Minibinder design against Nocardioides chorismate mutase

A histidine at the end of a helix marks this site on chorismate mutase from Nocardioides, offering both a ring to pack against and a hydrogen-bonding partner. The binder is a helical protein of 63 residues. Structures and binding effects alike are computed rather than measured, with a model scoring each interface.

Target sequence, possibly a single domain: MILEHVVLPVIPGREDDFLAAFARARPIISSMPGFVDLTLQRGIERPHQFLMLVRWESLSDHVDGFRGSSEYLEWKALLHHFYDPFPEVVHFEVPAGAARAAASLDEVRAGIDALDTRIIELVAARQQYVERAGELKRGQDTGAVRAPGRVEDVIRKARAAAQRAGASPDVVEATYRAMIGAFIDLELGVQGG

Starting binder: MEKFTKEDLKEMAELLEIAQRGEITDEQEDRFVELAAKGLEQEDKEARQYFDQFLKVMKKLRQ

Structure prediction before any mutation:
Amino acid sequence: MILEHVVLPVIPGREDDFLAAFARARPIISSMPGFVDLTLQRGIERPHQFLMLVRWESLSDHVDGFRGSSEYLEWKALLHHFYDPFPEVVHFEVPAGAARAAASLDEVRAGIDALDTRIIELVAARQQYVERAGELKRGQDTGAVRAPGRVEDVIRKARAAAQRAGASPDVVEATYRAMIGAFIDLELGVQGG
Amino acid sequence: MEKFTKEDLKEMAELLEIAQRGEITDEQEDRFVELAAKGLEQEDKEARQYFDQFLKVMKKLRQ
Repeated sequence: MILEHVVLPVIPGREDDFLAAFARARPIISSMPGFVDLTLQRGIERPHQFLMLVRWESLSDHVDGFRGSSEYLEWKALLHHFYDPFPEVVHFEVPAGAARAAASLDEVRAGIDALDTRIIELVAARQQYVERAGELKRGQDTGAVRAPGRVEDVIRKARAAAQRAGASPDVVEATYRAMIGAFIDLELGVQGG
Repeated sequence: MEKFTKEDLKEMAELLEIAQRGEITDEQEDRFVELAAKGLEQEDKEARQYFDQFLKVMKKLRQ
């Protein structure tokens, strides 16, 4: 995995037009083989400059694959006329993830324990919204809380999000079904109380 | 960006014909893309049509 780094010097006064064009261009690059993710940040000290960071599975996916594609011609037509001067692209190595670097079961367990702490914090944050939803639904039928069609919509979205994140959709679905079921019970208690 | 002219559109058509023959150079590709950017930003319908045709041609040439 590698990081593409570029500071994009957008012609002053064209920043909003650039951002609109970038929104149209983003699906082009995100469809390319080896694309992982992209971020675009506006400069604070130099608000006409934008930092673009793109992760690719390999250097070749960017410099040979994307730049050699017909899709790149559309990318260029949408974006390259906004830059003055034309930017310099550089690439950096991205270190192997901590899980792949773990050399023992003890290191694996420590990594999982750290992730579990974060998962529990997110569950606690989610619970606050579930409790608020129960309060807002007081005086309504319990069908508003149970919402079986909405549950299936949440599961469909969670499976799609799992796919994009590189997680098992089956694991994520099983986890979300259990969590949503428990939170429905909690929300019903709040609604009734 | 300068106004998109009839001369610009004629140049796009000429470059598209070169691409259709499989004879387009990198410099000519860059020139076509430059003209396309200008025409598309100014919402020229004919520039859009030539650009769409160009993309189809270039996709075949790169496969």

The histidine is the target's His81. The same helix presents Leu73, Glu74, Lys76 and Ala77, with Gly68, Ser69 and Ser70 near its opposite end and Arg14 on a nearby loop. The binder meets this surface mainly through its second and third helices. Each candidate is compared with the baseline, the best design so far.

Mutating the binder's valine 33 to tryptophan is predicted to weaken binding. Val33, on helix 2, rests against the target's Leu73, Lys76 and Ala77, whereas the tryptophan candidate cannot be placed reliably. The large indole ring probably does not fit where the helices lie so close.

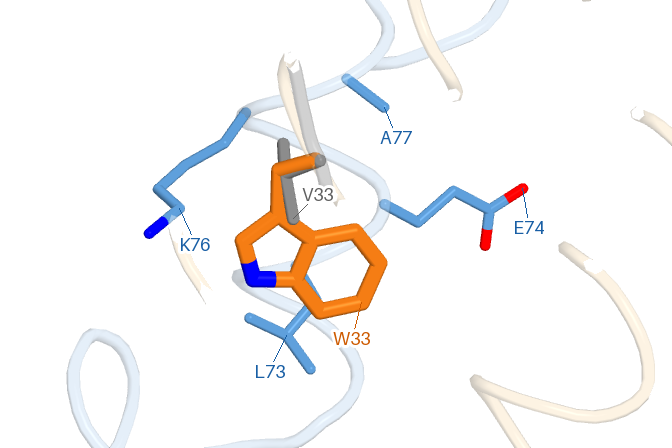
Valine 33 to tryptophan, overlaid on the earlier design's pose near Leu73, Lys76 and Ala77, with the old side chain gray, the new one orange and target residues blue. Throughout, dashed lines are the polar contacts of just the one model drawn; a bond that most other predictions lack is treated as absent in the text.

Changing phenylalanine 54 to alanine on helix 3 gives a candidate that is inferior by the score. Phe54 only grazes the target's Leu73, yet the binding position becomes uncertain without it. So slight a contact hardly explains this, and the ring may instead support the binder's own fold.

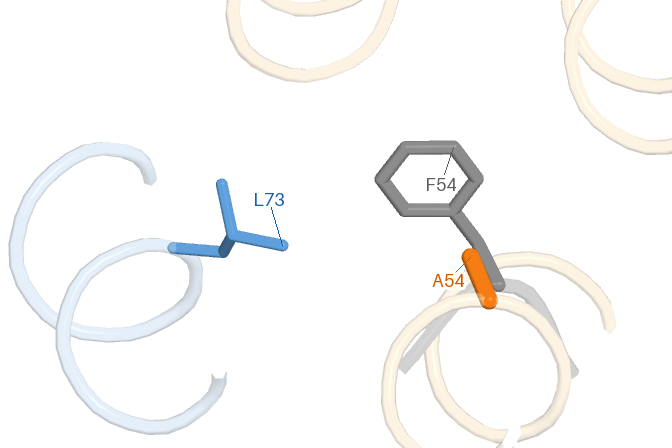
Phenylalanine 54 to alanine, beside the target's Leu73.

With leucine 55 mutated to methionine, the design comes out behind in the prediction. Leu55, on helix 3, lies against the target's Glu74, and the longer methionine also reaches Ser70 and Leu73. The wider reach brings no benefit, and the contacts do not show why.

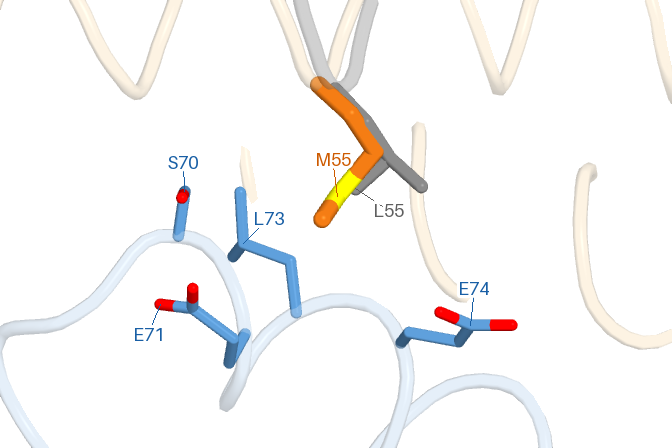
Leucine 55 to methionine, with the target's Ser70, Leu73 and Glu74.

The mutation of phenylalanine 51 to asparagine is predicted to weaken binding greatly. The helix 3 ring covers the target's Glu74 and Ala77, and no dependable pose emerges once it is replaced. A small polar amide is probably a poor substitute for nonpolar surface here.

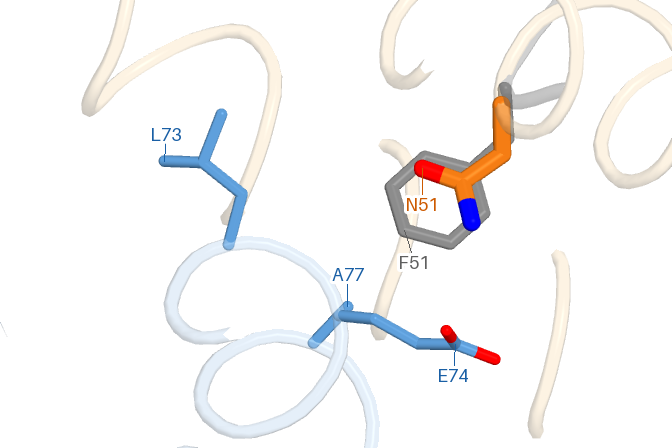
Phenylalanine 51 to asparagine, near the target's Glu74 and Ala77.

Swapping methionine 1 for histidine leaves the score about level, so the baseline stands. Met1, in the binder's terminal loop, leans on the target's His81, while the histidine merely brushes Arg14. That packing seems to contribute little.

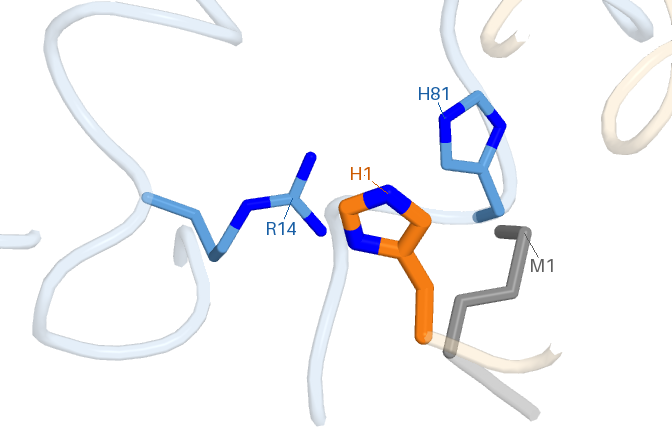
Methionine 1 to histidine, with the target's Arg14 and His81.

The candidate with alanine 37 mutated to glutamate falls far behind in the prediction. Ala37, on helix 2, sits against the target's Ala77 and His81, and with glutamate the model finds no convincing arrangement. A space suited to a methyl group probably cannot take a longer side chain or bury its charge.

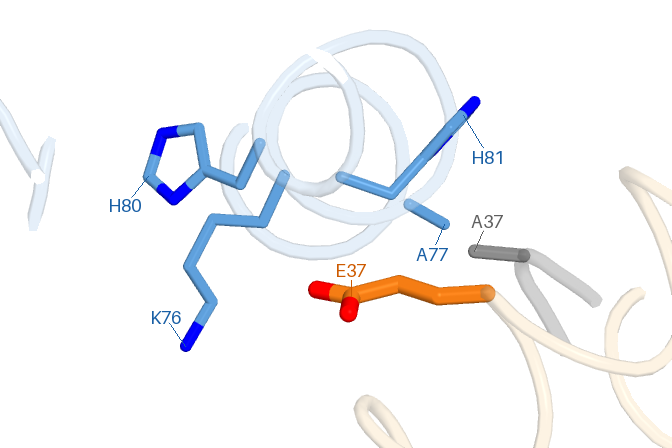
Alanine 37 to glutamate, facing the target's Ala77 and His81.

Changing arginine 62 to lysine is predicted to strengthen binding greatly. Arg62, at the end of helix 3, touches the target's Gly68 and Ser69 and hydrogen bonds to their backbone. Lysine gives up those bonds and lies along Ser69, Ser70 and Leu73. Elsewhere, the binder's Glu41 gains a hydrogen bond to His81 and no longer sits close to the target's like-charged Asp17. The slimmer side chain may let the whole binder settle better. Lys62 joins the baseline.

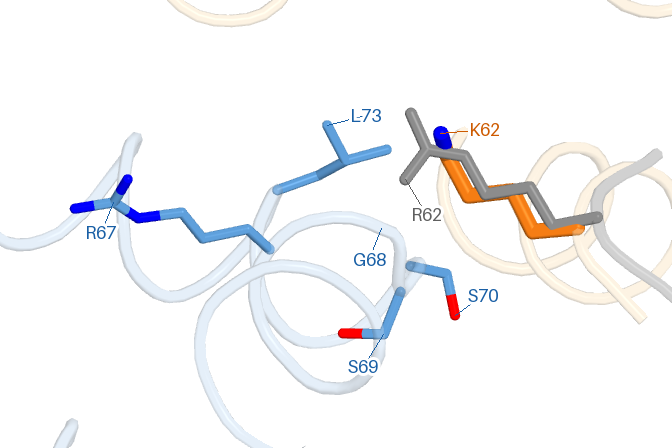
Arginine 62 to lysine, with the target's Gly68, Ser69, Ser70 and Leu73.

Mutating glutamate 41 to aspartate makes essentially no difference in the prediction. On helix 2, either acid forms a salt bridge with the target's Arg14, and the shorter one packs against His81 instead of hydrogen bonding to it. The exchange appears even, and Glu41 stays.

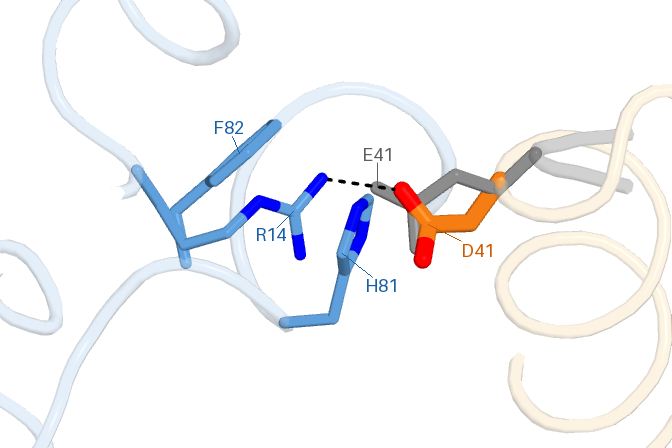
Glutamate 41 to aspartate, near the target's Arg14 and His81.

Replacing phenylalanine 51 with leucine yields a design that is superior by the score. Where the ring covers the target's Glu74 and Ala77, leucine only skims Glu74, but other binder residues engage. Leu40 meets Leu78, Arg48 forms a salt bridge with Glu74, and Phe54 settles on Leu73. Leucine plausibly makes room for them while keeping the nonpolar character that asparagine lacks. The baseline now carries Leu51 and Lys62.

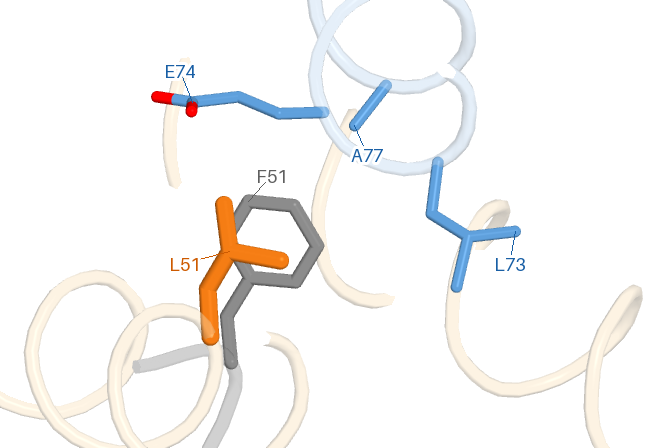
Phenylalanine 51 to leucine, with the target's Leu73, Glu74 and Ala77.

Mutating glutamate 41 to methionine puts the design behind in the prediction. Methionine still lies against the target's His81 but loses the hydrogen bond to it and the salt bridge with Arg14. A new contact between the binder's Leu40 and the target's Ala77 does not compensate, suggesting that the negative charge matters.

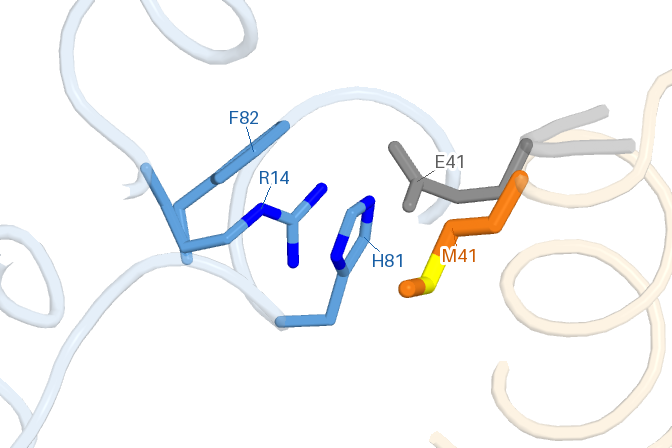
Glutamate 41 to methionine, beside the target's Arg14 and His81.

Glutamate 41 to aspartate, now tried alongside Leu51, is predicted to strengthen binding. Aspartate keeps the Arg14 salt bridge and the His81 packing, without the hydrogen bond. The binder's Leu40 gains contact with Ala77, and its Lys62 with Ser70. On the other hand, its Asp30 loses a salt bridge with Lys76, Phe54 eases off Leu73, and Asp52 approaches the like-charged Glu74. These mixed shifts do not clearly explain the gain, but the earlier tie suggests that the shorter acid's value depends on residue 51. Asp41 enters the baseline.

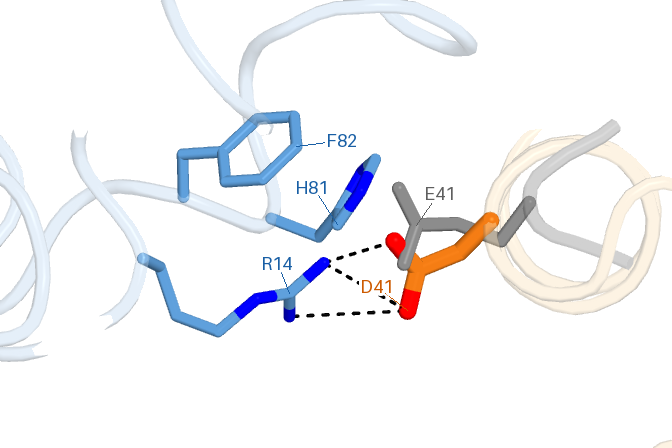
Glutamate 41 to aspartate in the Leu51 design, with the target's Arg14 and His81.

On this baseline, valine 33 to tryptophan is far inferior by the score. Valine still nestles among the target's Leu73, Lys76 and Ala77, and tryptophan again leaves the pose unresolved. The intervening mutations apparently open no room for it.

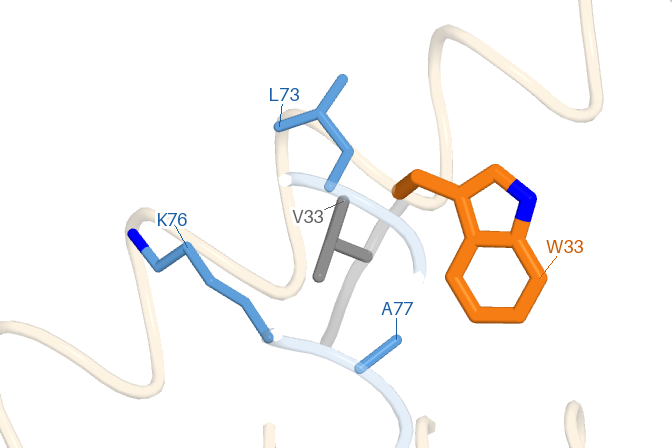
Valine 33 to tryptophan, near the target's Leu73, Lys76 and Ala77.

Turning leucine 40 to asparagine is predicted to weaken binding sharply. Leu40, on helix 2, covers the target's Ala77 and Leu78, while asparagine offers a hydrogen bond to the Ala77 backbone instead. The binder's Asp41 also loses its His81 packing, and its Arg48 nears the target's positive Arg24. The polar bond seems a poor trade for hydrophobic contact.

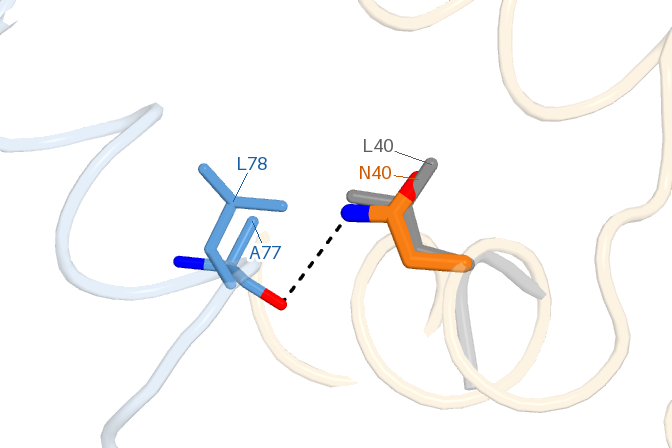
Leucine 40 to asparagine, against the target's Ala77 and Leu78.

The prediction is about even when aspartate 30 is mutated to glutamate. Asp30, on helix 2, by now scarcely reaches the target's Lys76, and glutamate makes no lasting contact. The position appears peripheral, and Asp30 is retained.

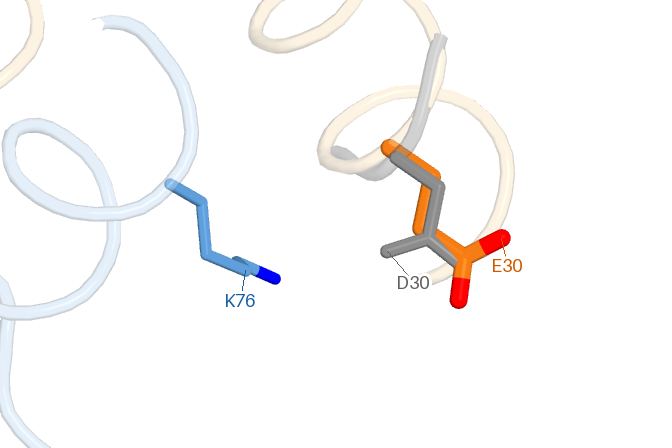
Aspartate 30 to glutamate, near the target's Lys76.

Changing lysine 62 back to arginine comes out behind in the prediction. Both side chains lie against the target's Ser69 and Ser70, and arginine restores the hydrogen bonds to the Gly68 and Ser69 backbone. The contacts alone do not explain the loss, but it agrees with the earlier preference for lysine.

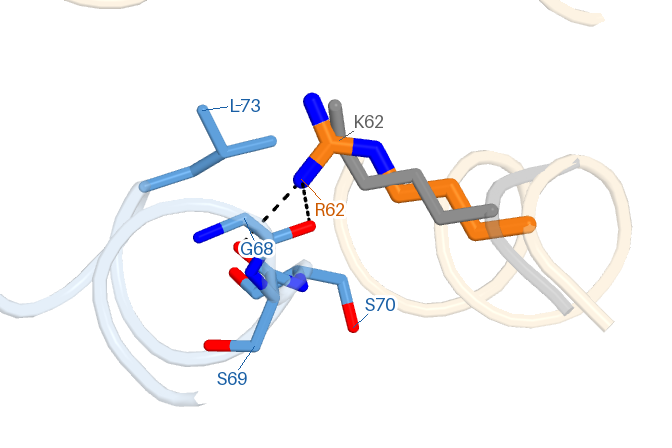
Lysine 62 to arginine, with the target's Gly68, Ser69 and Ser70.

The best design overall carries arginine 62 to lysine, phenylalanine 51 to leucine and glutamate 41 to aspartate. It is far superior to the start by the score, and its interface is predicted with confidence.

Final binder: MEKFTKEDLKEMAELLEIAQRGEITDEQEDRFVELAAKGLDQEDKEARQYLDQFLKVMKKLKQ

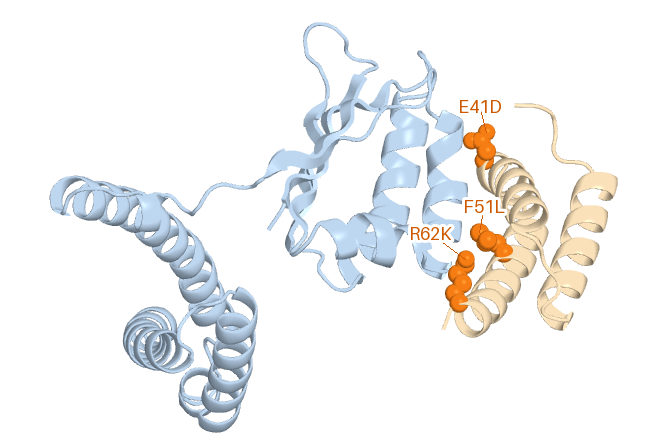
The final complex, with the target pale blue, the binder pale orange and the side chains that differ from the start as orange spheres.

The predictions favor compact nonpolar side chains along the target helix from Leu73 to His81. The binder's Val33 and Ala37 sit close around Ala77, Leu40 covers Ala77 and Leu78, and Leu55 and Met58 rest on Leu73. Position 51 does best with leucine among the residues tried, and Phe54 is worth keeping despite its light contact.

Around that core, the predictions favor an acid at 41 for the target's Arg14, preferably aspartate once Leu51 is present, and lysine at 62 beside Ser69 and Ser70. The binder's Arg48 and Lys59 pair with Glu74 and Glu71, though neither is tested by mutation, and positions 1 and 30 tolerate the changes tried. The things to avoid are bulk at 33, a long charged side chain at 37, a small polar one at 40 or 51, and loss of the charge at 41. Extra contacts, as with Met55 or Arg62, do not by themselves improve predicted binding.